Q: What is the starting design, and how does it sit?

A: It is an antibody Fv against the Mth938-like domain-containing protein from Legionellaceae. Every structure and binding verdict here is a computed prediction, not a measurement.

Q: The target sequence is: MEIQLESTEPHTIRSYSDQSVLVSDKTLYHSCIISRQSIQTTWPIHTIEELTVDHLAALLQDKPDVIILGHTGKPTLLPHIASELSKQKIGIECMPLGAACRTFNVLLSEHRAVVLGIILAG

The starting Fv is: VH: EVQLVESGGGLVQPGGSLRLSCAASGFTFDIYEIHWVRQAPGKGLEWVASIFPLQNLTSYADSVKGRFTISADTSKNTAYLQMNSLRAEDTAVYYCARVDFGLSSPYSLVPTDFYWGQGTLVTVSS VL: DIQMTQSPSSLSASVGDRVTITCRASQSIINDLAWYQQKPGKAPKLLIYSASTLQSGVPSRFSGSRSGTDFTLTISSLQPEDFATYYCQQYYNTPWTFGQGTKVEIK

Structure prediction before any mutation:
Amino acid sequence: MEIQLESTEPHTIRSYSDQSVLVSDKTLYHSCIISRQSIQTTWPIHTIEELTVDHLAALLQDKPDVIILGHTGKPTLLPHIASELSKQKIGIECMPLGAACRTFNVLLSEHRAVVLGIILAG
Amino acid sequence: EVQLVESGGGLVQPGGSLRLSCAASGFTFDIYEIHWVRQAPGKGLEWVASIFPLQNLTSYADSVKGRFTISADTSKNTAYLQMNSLRAEDTAVYYCARVDFGLSSPYSLVPTDFYWGQGTLVTVSS
Amino acid sequence: DIQMTQSPSSLSASVGDRVTITCRASQSIINDLAWYQQKPGKAPKLLIYSASTLQSGVPSRFSGSRSGTDFTLTISSLQPEDFATYYCQQYYNTPWTFGQGTKVEIK
Repeated sequence: MEIQLESTEPHTIRSYSDQSVLVSDKTLYHSCIISRQSIQTTWPIHTIEELTVDHLAALLQDKPDVIILGHTGKPTLLPHIASELSKQKIGIECMPLGAACRTFNVLLSEHRAVVLGIILAG
Repeated sequence: EVQLVESGGGLVQPGGSLRLSCAASGFTFDIYEIHWVRQAPGKGLEWVASIFPLQNLTSYADSVKGRFTISADTSKNTAYLQMNSLRAEDTAVYYCARVDFGLSSPYSLVPTDFYWGQGTLVTVSS
Repeated sequence: DIQMTQSPSSLSASVGDRVTITCRASQSIINDLAWYQQKPGKAPKLLIYSASTLQSGVPSRFSGSRSGTDFTLTISSLQPEDFATYYCQQYYNTPWTFGQGTKVEIK
């Protein structure tokens, strides 16, 4: 009988800083989108205030029930976007980067359909 | 009664290594982070690193990246700070701090309780 | 990084005085601010978290408040055991950042 002592989800976030995130043994230095299914390393956004329809479409690609946005700026609410996504039964929350990584890892381990958008200024 | 106890400090030469431990006891809640915070003699407090042990999620201050590694063994309720390539400026009392979390919004974890150990002294001297 | 600007760096006061220490964050941190008391050779002791929530076992003469990015620790009537250094700390983001401290000395 084999016993798992740690998380086995391959896209679990391992480490973060204001400039980077470590996932799948790769350090990513630019804004990215992470889900159970994929890691999108090209996401051309640098602040949460820049979020467009195209950025949102990328977040929706893997058909999430929950979107977590992590960023390094000031606290931000997206009330219009949150209202529209709620009509489709999709939750979205913005958080500081550390909280977002932590929340994503927890939801991923609970087998939720979660997508993490990481917004880095660089 | 909850308690955090640091150990493993001591005198070490520049370039040397030490491993600090933070042993937790009496805790019944399992959604938490462990942080290391240091204080150089006569100076203020500086955050060093954190770990979310449930998912092995770490973060480091720029001043220690590549030299220090934070880890945890949840079966022993203990977190560790492996300190390599030590420099004189790493001389400090090292505290561990624990933050417990609860849910606050549909998905957010929020700090609910904070705990600090008593510290362990690391001296890096020729 | 979020800078925490704490003032004053030191103050002299007498037992019974009302003491006010301020801390300003370089951006919004909502209420994710803690106040600590530290005596020489001891660990920091948490007084207040969430800007204004008093930690269990801390005397009610300590209080905290927030106005935007400005945070205040107040000691309503200073006691002999309150002579110490006080730090603010934001925990909204890592790295956690601390004010440089305020040393409260006997006059």

How are the contacts arranged?

A: Numbering is sequential along each chain; H: and L: mark the heavy and light chains, and target residues have no prefix. CDR-H2 runs along the R14–Y16 strand, H:E33 forms a salt bridge with helical R102, CDR-H3 reaches E93, and the light chain rests on P75 and P96.

Q: The first mutant has E to Y at position H:33, N to D at H:56, T to R at H:58 and L to E at H:109. What happens?

A: H:E33 and H:L109 contact R102, H:N56 grazes R14, and H:T58 hydrogen-bonds along the strand. The mutant is far less likely to bind, by the model, and cannot be placed reliably. Losing the salt bridge may contribute, but no substitution is isolated.

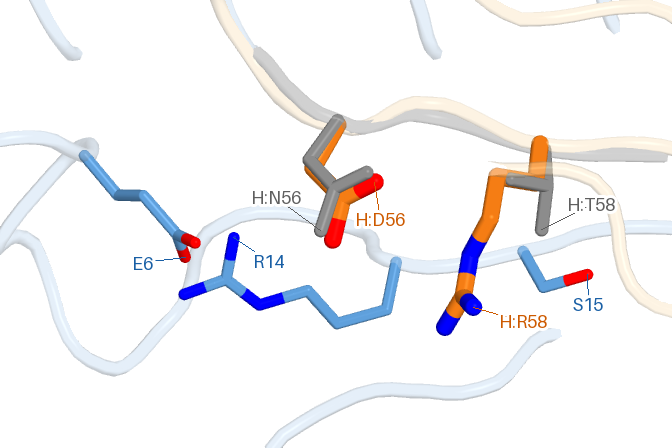
H:T58R and H:N56D laid onto the earlier pose near E6, R14 and S15, with old side chains gray, new ones orange and target residues blue. In every panel, a dashed line is a polar contact in that particular model; the text goes by what most predictions agree on, which may be fewer bonds.

Q: What about N to S at position H:56, G to E at H:102, S to R at H:108 and I to L at L:30?

A: H:N56 grazes R14, H:G102 has no stable partner, H:S108 hydrogen-bonds to E93, and L:I30 rests on P75. The set is expected to enhance affinity and becomes the incumbent. H:R108 forms a salt bridge with E93, bonds to the C94 backbone and lies against M95, while the other substituted positions behave as before. Elsewhere, H:Q55 gains a backbone bond to R14, and H:K65 and H:S105 lose their hydrogen bonds. The charge pairing plausibly helps, though credit is shared.

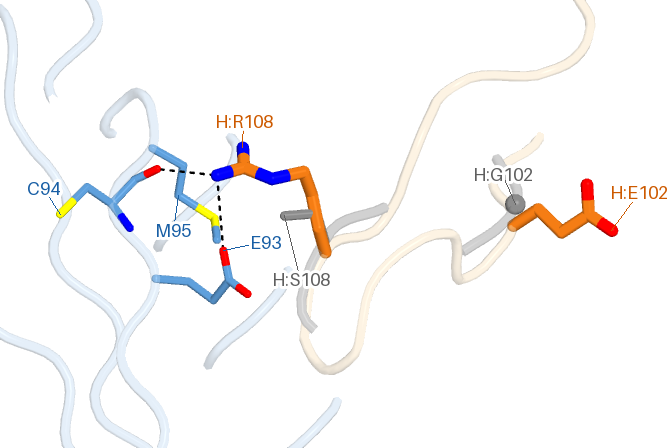
H:S108R and H:G102E, shown with E93, C94 and M95.

Q: And Q to S at position H:55?

A: H:Q55 lies against T12 and N105, its backbone bonded to R14. Serine is expected to help, so this mutant takes over as incumbent. It keeps the backbone bond and adds a hydrogen bond to N105, suggesting that a short polar side chain fits well here.

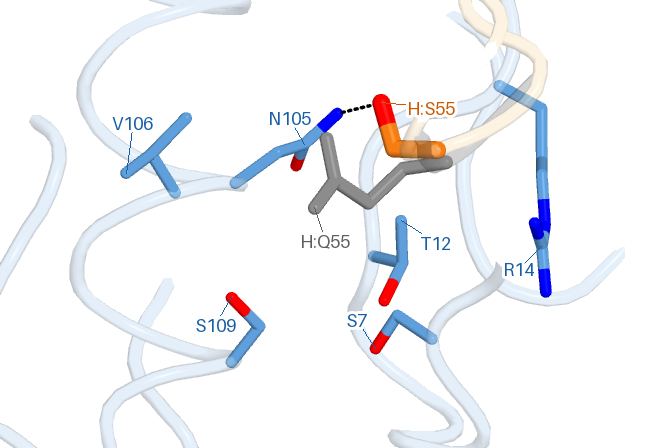
H:Q55S near T12, R14 and N105.

Q: Next come I to W at position H:31, L to N at H:54, S to D at H:56 and S to L at H:59.

A: H:I31 brushes M1, H:L54 contacts Q4, H:S56 skims E6 and R14, and H:S59 bonds to the Y16 backbone. Predicted affinity falls sharply, and no dependable pose emerges. Leucine cannot supply the hydroxyl of H:S59, which is one possible cause.

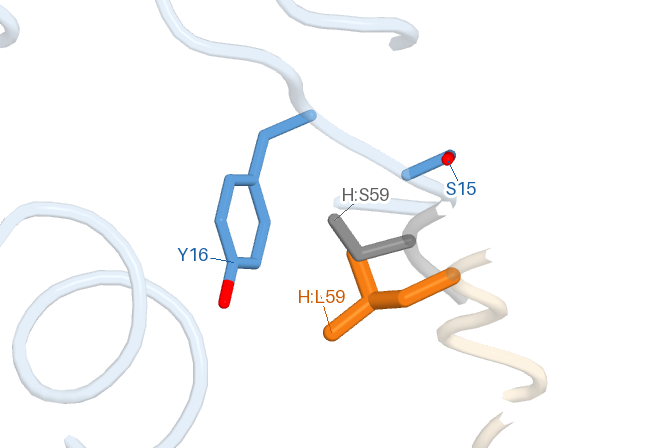
H:S59L beside S15 and Y16.

Q: How do F to I at position H:52, S to A at H:55, P to A at H:106 and T to Q at L:94 fare?

A: H:F52 covers R102 and V106, H:S55 bonds to N105, H:P106 grazes E93, and L:T94 bonds to Y16. Together they are expected to hurt badly. H:I52 misses V106, H:A55 loses the N105 bond, and H:T58 loses several strand bonds, although L:Q94 still bonds to Y16. The smaller side chains probably loosen the grip of CDR-H2.

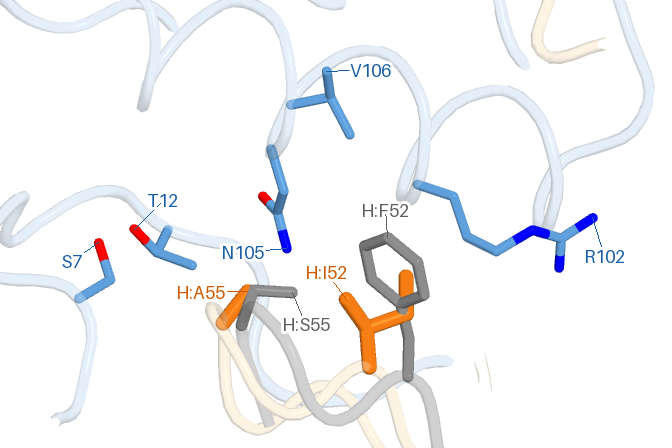
H:S55A and H:F52I near R102, N105 and V106.

Q: Consider L to R at position H:54, L to K at H:109, I's replacement L to E at L:30, and Y to V at L:92.

A: The old residues contact Q4, R102, P75, and P75 with P96, respectively. By the model, this mutant is less likely to bind. It docks differently, with H:R54 pairing with D65 and the other new residues finding no lasting partner. The new salt bridge apparently cannot make up for the lost nonpolar contacts.

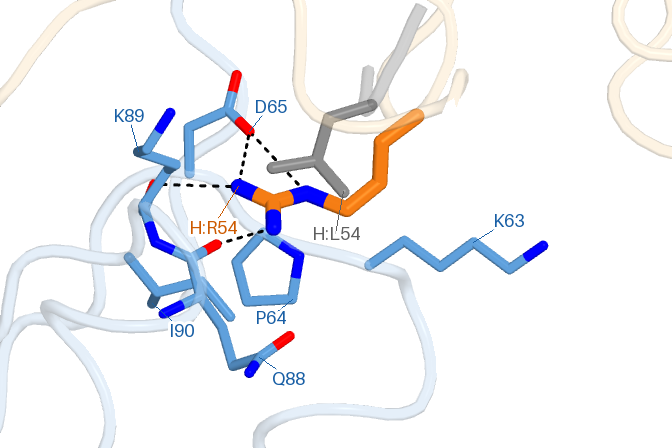
H:L54R near D65, Q88, K89 and I90, with the old binder laid onto the new pose.

Q: What does Y to G at position H:107 do?

A: In the incumbent, H:Y107 leans on V66. The substitution is expected to reduce affinity. Glycine only skims I68, E93 and their neighbours, probably leaving a hydrophobic patch uncovered and the loop more flexible.

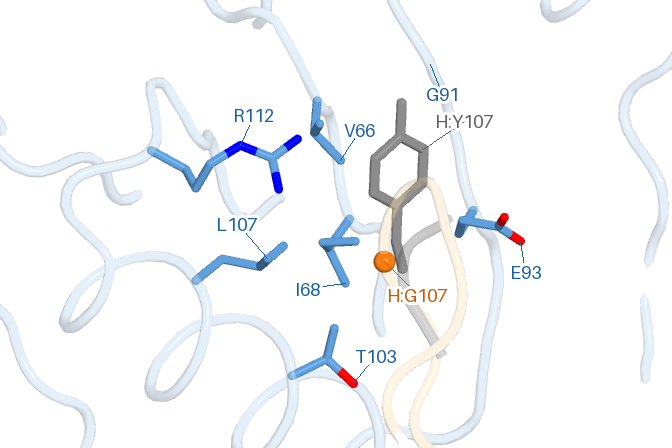
H:Y107G among V66, I68, E93 and L107.

Q: And L to R at position H:109, alone?

A: H:L109 sits against R102. With arginine, binding becomes much less likely in the model. The pose shifts, and H:R109 forms a salt bridge with D65 instead. Repulsion from R102 and the loss of leucine's nonpolar contact are plausible reasons.

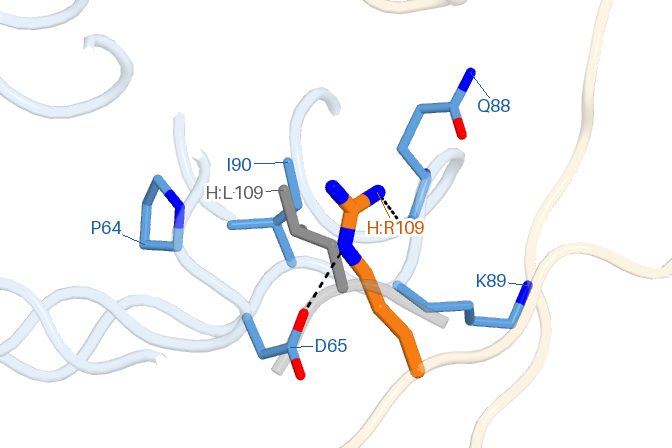
H:L109R near D65, Q88, K89 and I90, with the old binder laid onto the new pose.

Q: Take S to Y at position H:50, F to H at H:52, L to T at H:57 and Y to R at H:107.

A: H:S50 brushes Y16, H:F52 covers R102 and V106, H:L57 nestles between I13–Y16 and C101–R102, and H:Y107 meets V66. A large loss of affinity is predicted. The model settles on no clear arrangement, perhaps because several hydrophobic contacts change at once.

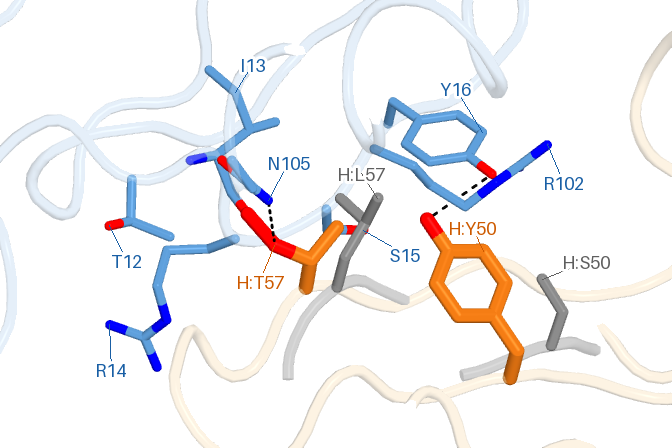
H:L57T and H:S50Y near I13, R14, Y16 and R102.

Q: What of F to W at position H:52, S to R at H:55, L to R at H:57 and Y to W at H:107?

A: The originals touch R102 and V106, N105, the strand–helix groove, and V66, in that order. This combination is expected to hurt severely, and its placement is uncertain. Every replacement is larger, so crowding is possible.

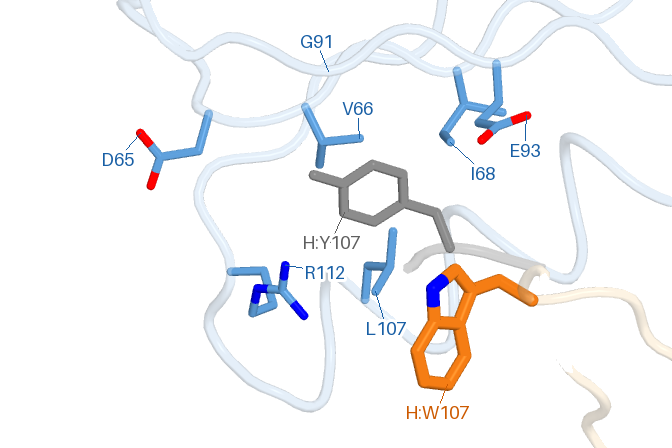
H:Y107W laid onto the earlier pose near V66, I68 and L107.

Q: How about S to D at position H:56 by itself?

A: H:S56 lightly touches E6 and R14. Expected affinity is essentially unchanged, and the incumbent stays. Aspartate merely grazes R14, so it probably does not explain the earlier losses that include it.

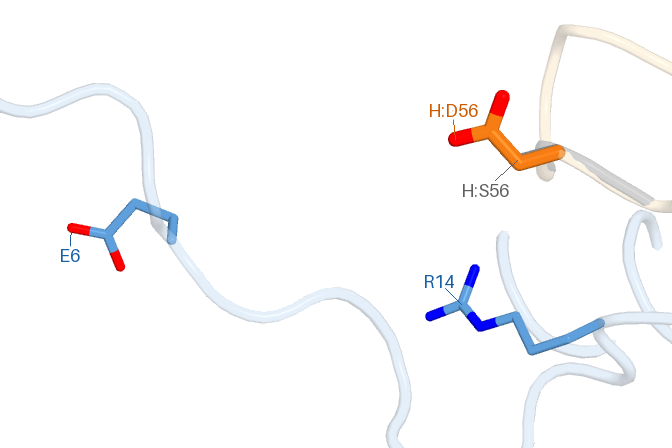
H:S56D beside E6 and R14.

Q: And T to Y at position H:58?

A: H:T58 pairs backbone to backbone with R14 and Y16 and makes further bonds to R14 and S15. The mutant is about as likely to bind, by the model, and is not carried forward. Tyrosine keeps the backbone pairing and lies against R14 and S15, which may offset the lost side-chain bonds.

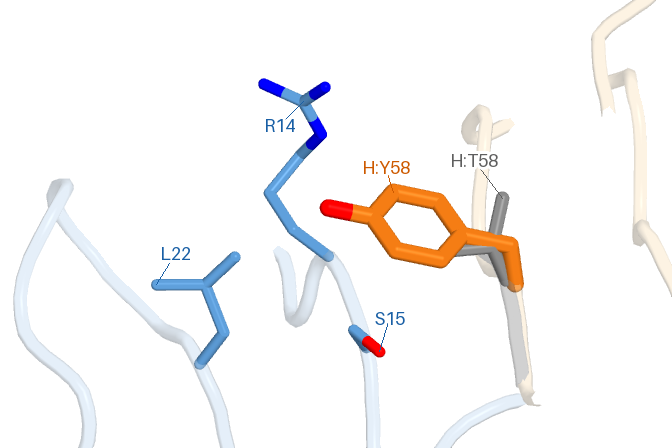
H:T58Y near R14, S15 and L22.

Q: What follows from L to R at position H:57 alone?

A: H:L57 fills the groove between I13–Y16 and C101–R102. Arginine is expected to reduce affinity greatly, and leaves no trustworthy pose. A long, charged side chain probably fits poorly in a snug space flanked by R14 and R102.

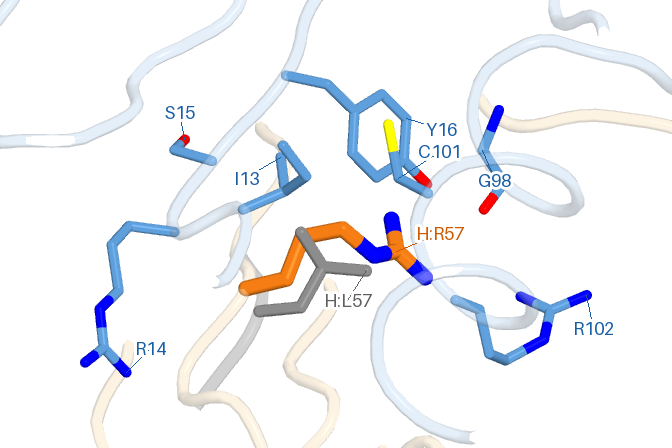
H:L57R laid onto the earlier pose among R14, Y16, C101 and R102.

Q: Now take T to H at position H:58, P to Y at H:106, L to P at H:109 and Q to D at L:27.

A: The incumbent's residues meet the strand, E93 (faintly), R102 and K74, respectively. The model rates this mutant less likely to bind. H:H58 keeps the backbone pairing, H:Y106 reaches V66, and L:D27 still contacts K74. H:P109 only brushes R102, a possible cause that is not isolated.

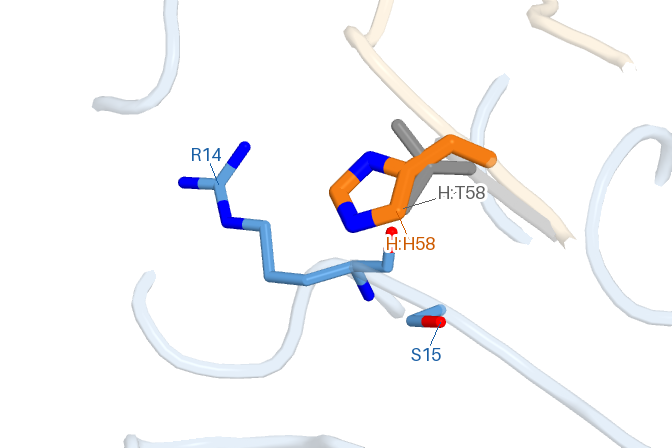
H:T58H beside R14 and S15.

Q: Which design is best overall?

A: The incumbent, with S at H:55 and H:56, E at H:102, R at H:108 and L at L:30. It is predicted to bind far better than the start, with a confidently modelled interface.

Its sequence is: VH: EVQLVESGGGLVQPGGSLRLSCAASGFTFDIYEIHWVRQAPGKGLEWVASIFPLSSLTSYADSVKGRFTISADTSKNTAYLQMNSLRAEDTAVYYCARVDFELSSPYRLVPTDFYWGQGTLVTVSS VL: DIQMTQSPSSLSASVGDRVTITCRASQSILNDLAWYQQKPGKAPKLLIYSASTLQSGVPSRFSGSRSGTDFTLTISSLQPEDFATYYCQQYYNTPWTFGQGTKVEIK

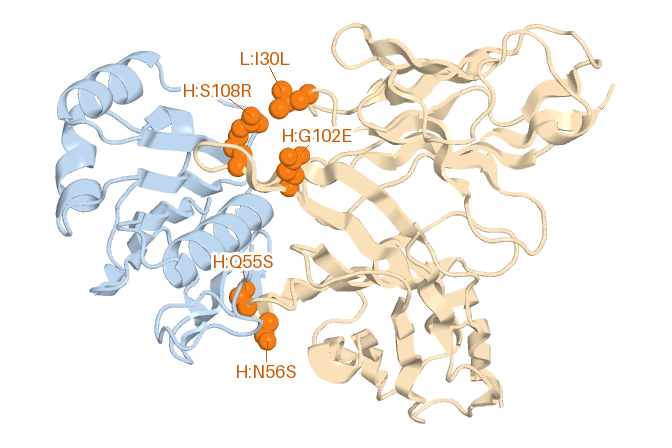
The final complex, with the target pale blue, the binder pale orange and side chains that differ from the start as orange spheres.

Q: What does this target want from a binder?

A: The predictions favor CDR-H2 paired with the R14–Y16 strand, leucine in the groove at H:57, a small hydrogen-bonding residue at H:55, nonpolar leucine at H:109 against R102, and tyrosine at H:107 over V66. H:56 tolerates aspartate, and H:58 tolerates tyrosine.

H:E33, H:F52, H:S59 and the light-chain contacts with P75 and P96 look worth keeping, though they change only in combinations. H:R108 is less certain, since its salt bridge is not among the final model's contacts. The predictions disfavor arginine at H:57 or H:109, glycine at H:107, and trading established nonpolar contacts for charges that pair with D65 in another pose.